An arginine on a helix of ribonuclease VapC stood out in the site studied here: two loops of the starting nanobody and part of its framework all converged on it.

VapC target: MPAIDTNVLVRYLIADDRKQFETAKQFIEEAITNEALFIPVSVSVELEWVLRSLYEVKKAMIITTFNRLLEAREIEFQEESAIEIALSLYADNNADFADCLHIASAQTQGRVPLVTLDRKASRIEGAKLLV

Starting nanobody: EVQLVESGGGVVQPGRSLRLSCAASGFTFGFSSMHWVRQAPGKGLEWIGNINLVGNTDYNPSLKSLVTISRDDSTNTLYLQMNSLRAEDTAIYYCAREGDRTVELAYWGKGTLVTVSS

Folding the sequences together gives this model.
């Protein structure tokens, strides 16, 4: 089961370079047919940032994109439960996705509260502002 | 079974706008890059553009100012908005999906006819 880097996912999702998109599509769809594809949690964090910051994809579409990837049986996310919780927190709050994932990871590991200096993140249940 | 059904074609006056729809079924629509292609009478196929999985679009440069592609993943529907229609835009309009592991368009609808006429 191969792991996938952020730039391969971005080429597949964005398709802004036709040649690189064809290469990524062939790899991803072949891998899914023959074996599962693994997304490291660090790739999930970077993917959200790239979509939002470099490609200006709107928050709602980023959430939709992750949910579609999560629905694909042949795609396995590292810390999948934390990713699902993080997407729900992200949809409902003003904190960025990375902070939502930090909180979700702490929750799934029974390690709350997440101590943070970020005021937006601190408003989420499971987080605590360091004062 | 992959099914693509276009609708919204008809006779329209020059300078008007028209929105075409493509209803999709038999595959995961939200996980698919979708395309519009047209064929004018007596001409070859002309690619209009596509919309990727995150909603970003790429267009044939000659048509970019005249068309907008959008998608509604909750209804499995692809749209083509065409503005300032001209007689040369008279064509059969197809929605299409790429084949598995290839960028070649393998799945096509039956098309919807748009006639731009005074």
């Amino acid at each position: 089961m191969p792991a996938i880097d952020t730039n391969v996912l971005v080429r597949y999702l964005i398709a802004d370079d036709r040649k690189q998109f064809e290469t990524a599509k062939q790899f991803i769809e072949e891998a899914i047919t023959n074996e599962a594809l693994f997304i490291p949690v660090s790739v999930s964090v970077e993917l959200e940032w790239v979509l939002r910051s470099l490609y200006e994809v709107k928050k709602a579409m980023i959430i939709t994109t992750f949910n579609r990837l999560l629905e694909a049986r042949e795609i396995e996310f590292q810390e999948e439960s934390a990713i699902e919780i993080a997407l729900s927190l992200y949809a409902d709050n003003n904190a960025d996705f990375a902070d939502c994932l930090h909180i979700a990871s702490a929750q799934t590991q029974g390690r709350v509260p997440l101590v943070t200096l970020d005021r937006k993140a601190s408003r989420i249940e499971g987080a605590k502002l360091l004062v | 079974e992959v099914q693509l059904v276009e609708s919204g074609g008809g006779v329209v006056q020059p300078g008007r706008s028209l929105r075409l729809s493509c209803a999709a079924s038999g595959f995961t629509f939200g996980f698919s890059s979708m395309h519009w292609v047209r064929q004018a009478p007596g001409k070859g196929l002309e690619w209009i553009g596509n919309i990727n999985l995150v909603g970003n679009t790429d267009y044939n440069p000659s048509l970019k100012s005249l068309v907008t592609i959008s998608r509604d993943d909750s209804t499995n529907t692809l749209y083509l908005q065409m503005n300032s229609l001209r007689a040369e835009d008279t064509a059969i309009y197809y929605c299409a999906r790429e084949g598995d592991r290839t960028v070649e368009l393998a799945y096509w609808g039956k098309g919807t006819l748009v006639t731009v006429s005074s």

That arginine, R68, was met by G30 and F31 of the binder's CDR1, L53 of CDR2 and D73 of the framework. CDR2 also lay against target Y12, L13 and I14, while CDR3 followed the helix bearing F21, K25 and E29. All structures and effects on binding described here were computed, and none was measured. Each step made one replacement in the template, meaning the best binder so far.

## Step 1: G30H

Histidine replaced G30 in CDR1, whose backbone had hydrogen-bonded to target R68. The variant ranked lower and was set aside. It could not be placed reliably on VapC, so its contacts offered no explanation.

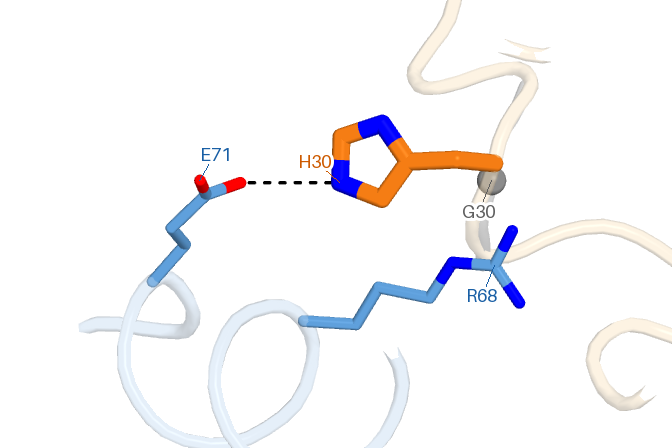
G30H near target R68 and E71, with the old residue in gray, the new side chain in orange and the target's residues in blue. Each close-up shows one of several predicted models, with close polar atoms joined by dashes; only those that persist from model to model count as bonds in the text.

## Step 2: S33M

S33 in CDR1, which had no lasting contact with VapC, became methionine. This variant outperformed the template in silico and took its place. M33 packed against target A15 and F21, suggesting that the longer, nonpolar side chain reached a hydrophobic patch that serine could not. The hydrogen bond to the backbone of target L13 passed from binder N52 to the backbone of L53, and binder R101 gained contact with target Q26.

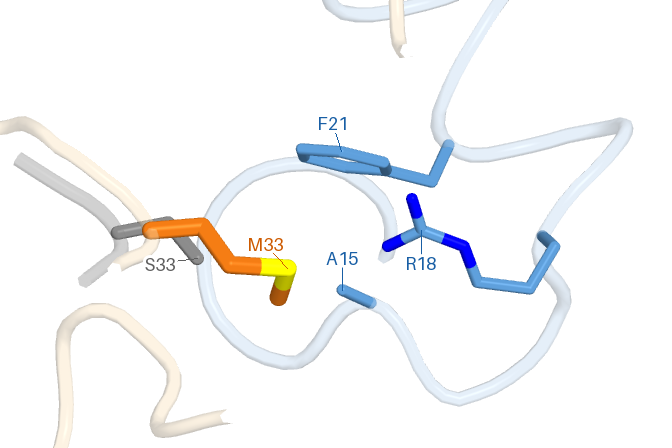
S33M with target A15, R18 and F21.

## Step 3: G55D

Aspartate was introduced at G55, a CDR2 residue with no consistent target partner. The modelled interaction got stronger, and D55 was carried forward. It formed a salt bridge with target R68 and rested against M61, and the added charge pairing probably accounted for the gain. Binder F31 meanwhile shifted from target R68 and A72 toward Y12, I32 and I75.

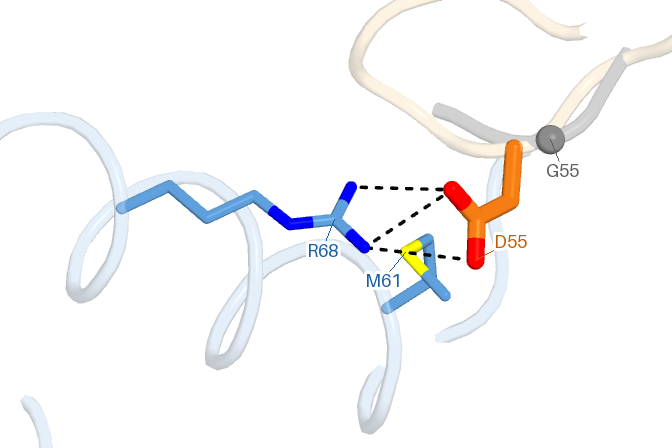
G55D beside target M61 and R68.

## Step 4: V54A

V54 in CDR2, seated against target I14 and T65, was shortened to alanine. The result was far inferior by the score, and valine stayed. A54 only grazed target L13, M61, T65 and R68, and binder N52 lost its packing against target I14. A methyl group was probably too small to fill this largely nonpolar space.

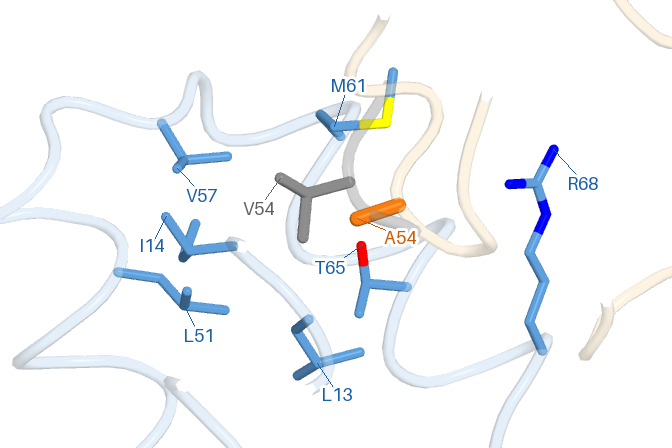
V54A among target L13, I14, M61, T65 and R68.

## Step 5: T102F

Phenylalanine replaced T102 in CDR3, which had just brushed target K25. The variant ranked far lower and was dropped. The ring found no stable partner, while binder R101 lost its packing against target E29 and E30, and binder V103 lost target F21. The added bulk may have displaced the neighboring parts of the loop.

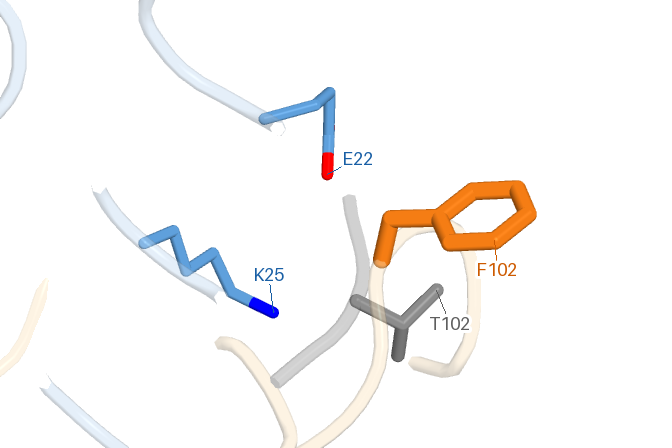
T102F near target E22 and K25.

## Step 6: V103H

V103 in CDR3, which lay against target F21 and E22, became histidine. The modelled interaction got much weaker, leaving the template unchanged. H103 retained only the E22 contact, and the hydrogen bond from binder R101 to target T33 disappeared. The polar imidazole was probably a poorer partner for target F21 than an aliphatic side chain.

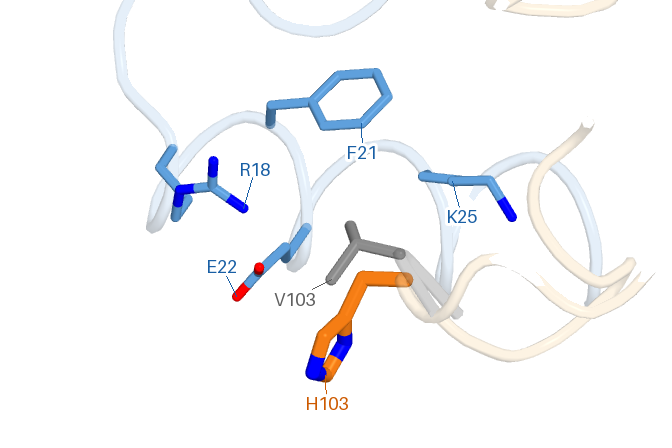
V103H with target R18, F21, E22 and K25.

## Step 7: V103L

The same valine, still against target F21 and E22, was exchanged for leucine. The two designs ranked about level, and valine was retained. L103 kept both contacts and also reached target R18 and K25. Preserving aliphatic contact with F21 appeared to matter more than touching additional residues.

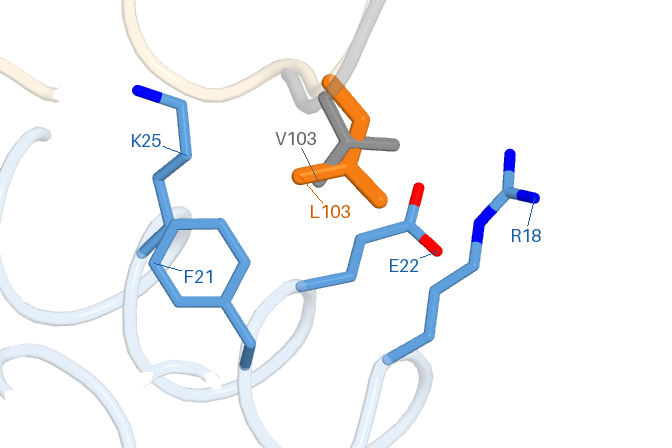
V103L with target R18, F21, E22 and K25.

## Step 8: F31L

Leucine replaced F31 in CDR1, whose ring had contacted target Y12, I32, L69 and I75. The variant was superior by the score and became the template. L31 packed against target R68 and L69, while binder M33 lost contact with target A15. The smaller side chain may have fitted more easily beside R68, although the contacts alone did not explain the gain.

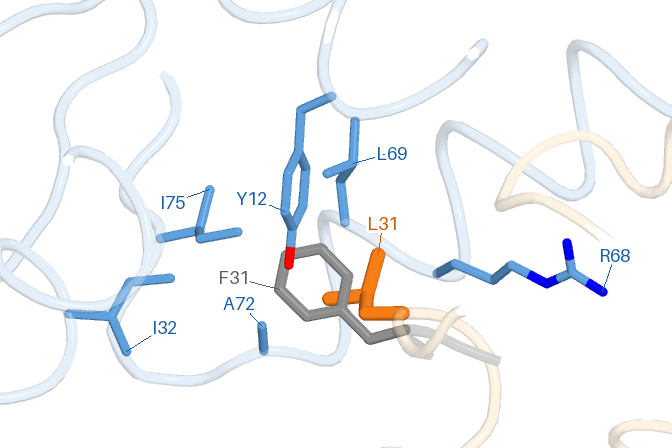
F31L among target Y12, I32, R68, L69 and I75.

## Step 9: G30E

Binder G30, by now in only marginal contact with target R68, became glutamate. This design underperformed in silico and was not kept. E30 lay against R68 without forming a salt bridge and came close to target E71. Repulsion between the two carboxylates may have added to a more general cost of giving up glycine.

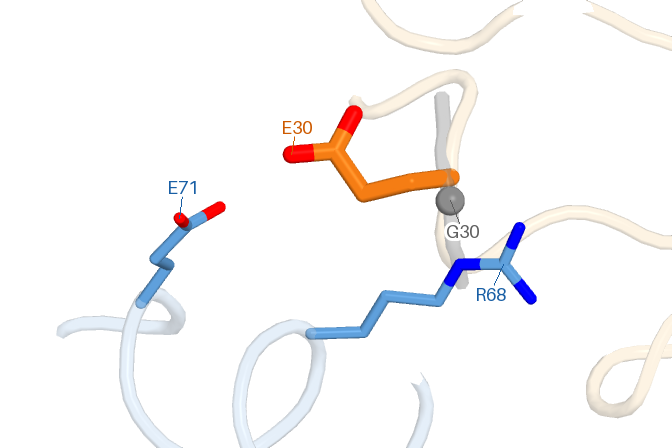
G30E beside target R68 and E71.

## Step 10: G30Y

Tyrosine was placed at the same CDR1 position, where glycine had skimmed target R68. It ranked lower, so glycine remained. Y30 packed against R68, but binder L31 lost its own contact with that arginine. The ring may have competed with its neighbor, and the loss evidently did not require a negative charge.

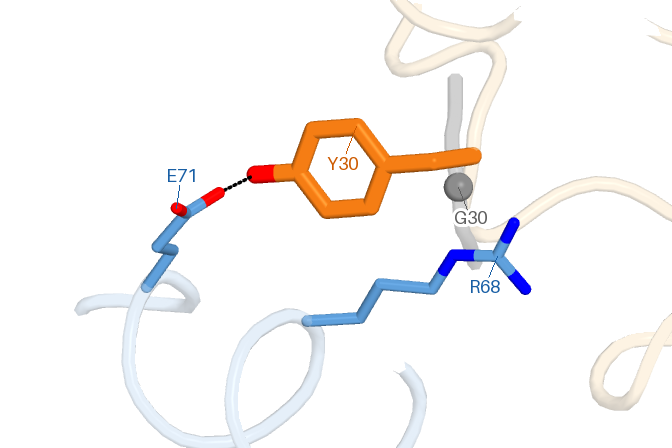
G30Y beside target R68 and E71.

## Step 11: V54Y

V54 in CDR2, in contact with target I14 and T65, was enlarged to tyrosine. The variant underperformed in silico by a wide margin and was discarded. Y54 touched target L13, I14, V57 and M61 and hydrogen-bonded to T65. However, binder N52 lost its packing against target I14, and binder L53 lost both its contact with target Y12 and its backbone hydrogen bond to L13. The ring seemed to make room for itself by unseating the rest of CDR2.

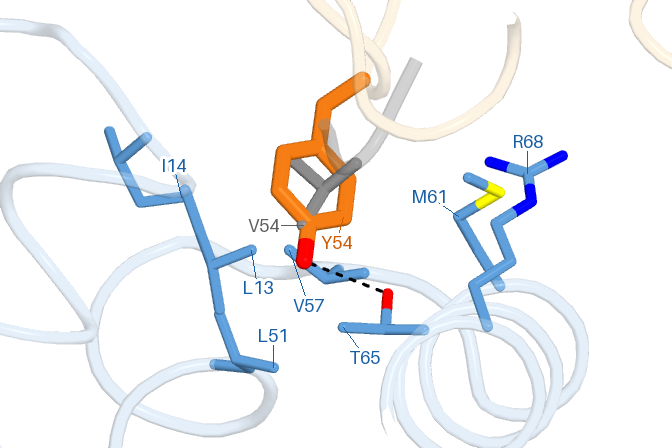
V54Y among target L13, I14, V57, M61 and T65.

## Step 12: V54K

Lysine replaced the same valine next to target I14 and T65. By the score this was far inferior, and the template stood. No dependable bound arrangement emerged, leaving the cause uncertain. A long, charged side chain would be expected to fit poorly in a confined, mostly hydrophobic space.

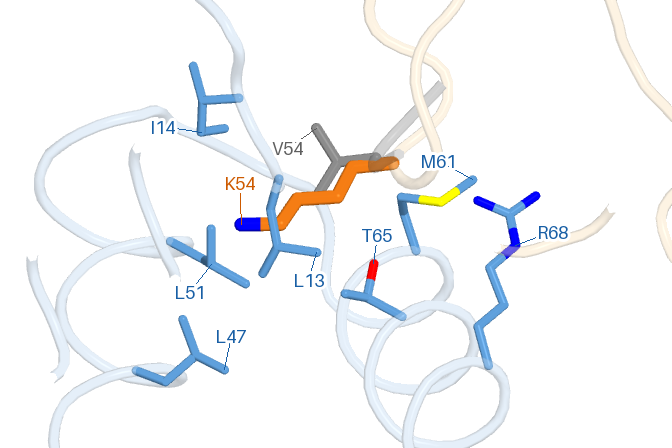
V54K laid onto the template's pose, among target L13, I14, L51, M61, T65 and R68.

## Step 13: L53E

L53 in CDR2 became glutamate. Its side chain had packed against target Y12 and L13, and its backbone had hydrogen-bonded to L13 and R68. The modelled interaction became much weaker, and leucine was kept. The variant's position on VapC was too uncertain to assign contacts, but placing a carboxylate against a nonpolar surface was a plausible cause.

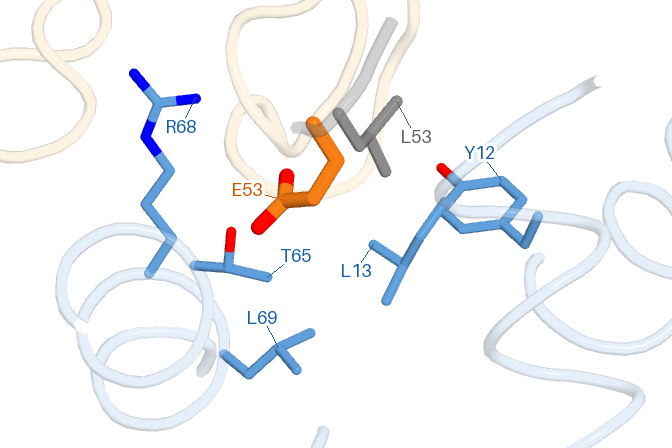
L53E with target Y12, L13, T65, R68 and L69.

## Step 14: L31Q

Glutamine replaced L31 in CDR1, which had rested against target R68 and L69. The variant ranked far below the template and was rejected. Q31 hydrogen-bonded to the backbone of R68 but made neither packing contact. That bond apparently could not compensate for the hydrophobic contact with L69 that both leucine and phenylalanine had supplied.

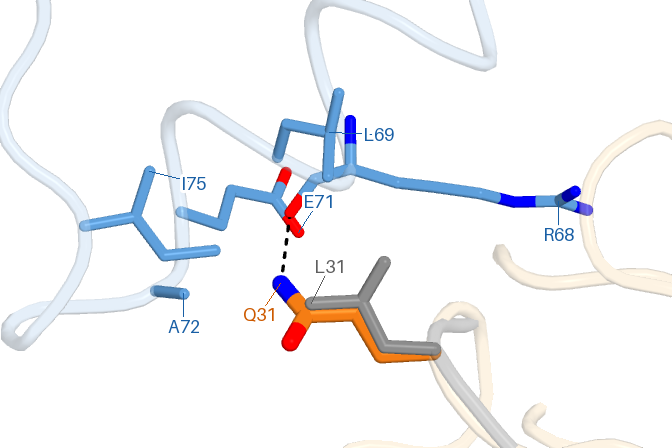
L31Q near target R68, L69, E71, A72 and I75.

## Step 15: E98Y

E98 in CDR3, the salt-bridge partner of target K25, was changed to tyrosine. This design heavily underperformed in silico and was not carried forward. Y98 packed against target F21, but the salt bridge was gone. Binder R101 also lost its backbone hydrogen bond to target E29 and its packing against E29 and E30. The charge pair had probably helped hold CDR3 along the helix.

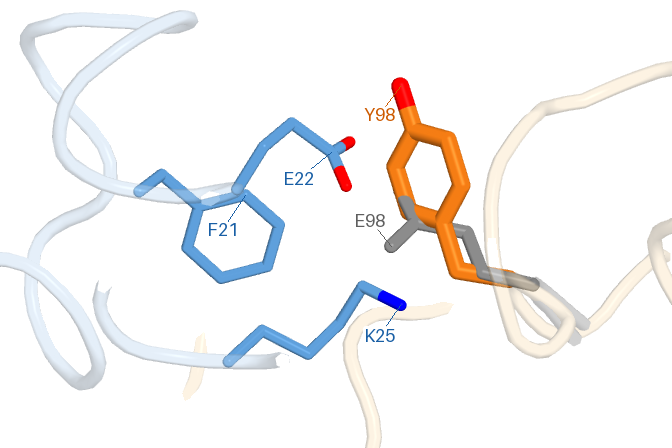
E98Y with target F21, E22 and K25.

## Step 16: G30A

Binder G30, in light contact with target R68, was replaced by alanine. The result was inferior by the score, and the template was unchanged. A30 did pack against R68. Since even a methyl group ranked lower, as had histidine, glutamate and tyrosine, CDR1 may have depended on a backbone shape or close approach that glycine allowed most readily.

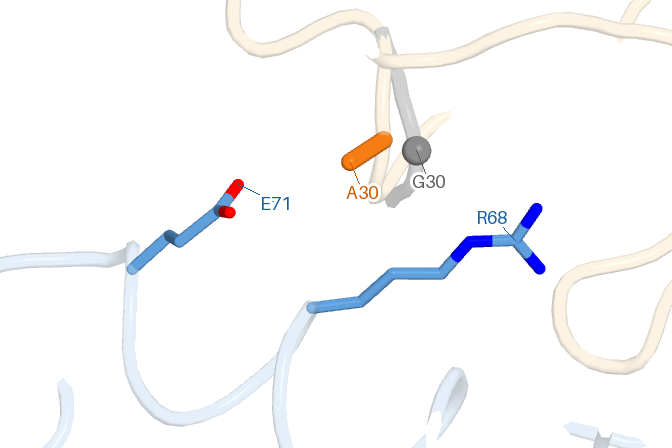
G30A beside target R68 and E71.

## Step 17: M33V

Valine replaced M33 in CDR1, which had lain against target F21. The modelled interaction got weaker, and methionine stayed. V33 still touched F21, but the salt bridge between binder E98 and target K25 was lost. Methionine's length and flexibility may have let it reach F21 while leaving CDR3 in position.

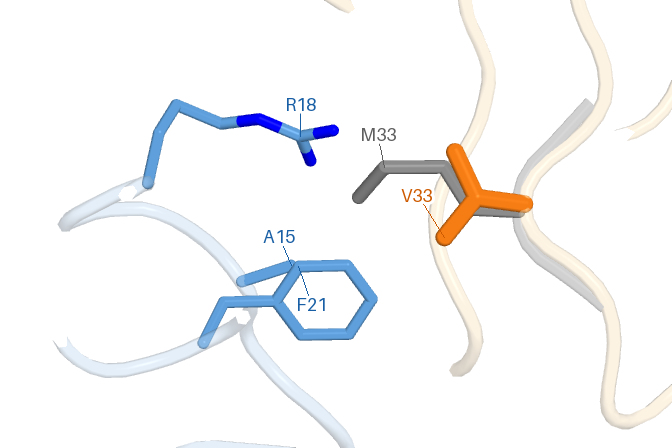
M33V with target A15, R18 and F21.

## The best design and the preferences of the site

The best design carried S33M, G55D and F31L. It ranked far higher than the starting nanobody, and its interface was predicted with confidence.

Final nanobody: EVQLVESGGGVVQPGRSLRLSCAASGFTFGLSMMHWVRQAPGKGLEWIGNINLVDNTDYNPSLKSLVTISRDDSTNTLYLQMNSLRAEDTAIYYCAREGDRTVELAYWGKGTLVTVSS

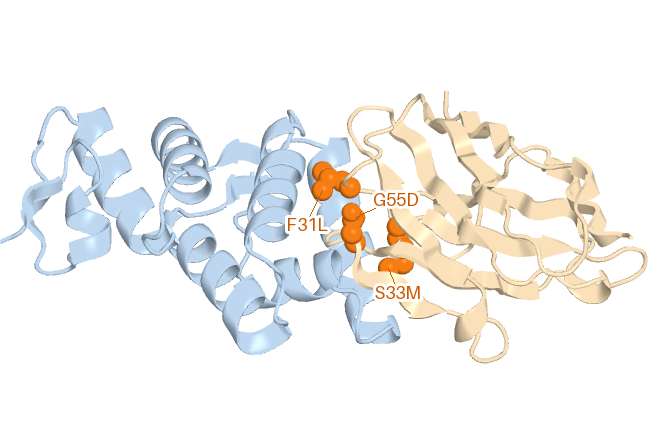
The whole final complex, with VapC in pale blue, the nanobody in pale orange and the side chains introduced by F31L, S33M and G55D as orange spheres.

Around target R68, the predictions favored a binder that combined charge pairing with moderately sized hydrophobic side chains. Binder D55 and D73 supplied the salt bridges, and leucine at position 31 packed against target R68 and L69, ranking above phenylalanine and far above glutamine. In CDR2 they favored leucine at 53 against target Y12 and L13 and valine at 54 against I14 and T65, with binder N52 and L53 hydrogen-bonded to the target backbone.

Along the helix bearing target F21, they favored a long nonpolar side chain at binder position 33, valine or leucine at 103, and an acidic residue at 98 to pair with target K25, with binder R101 left in place against target E29 and E30.

The predictions disfavored every side chain tried at binder position 30, a charge at 53 or 54, a smaller or much larger residue at 54, polar replacements at 31 and 103, and aromatic rings at 98 and 102. Overall, they favored side chains that fitted the available space over larger ones that gained contacts at their neighbors' expense.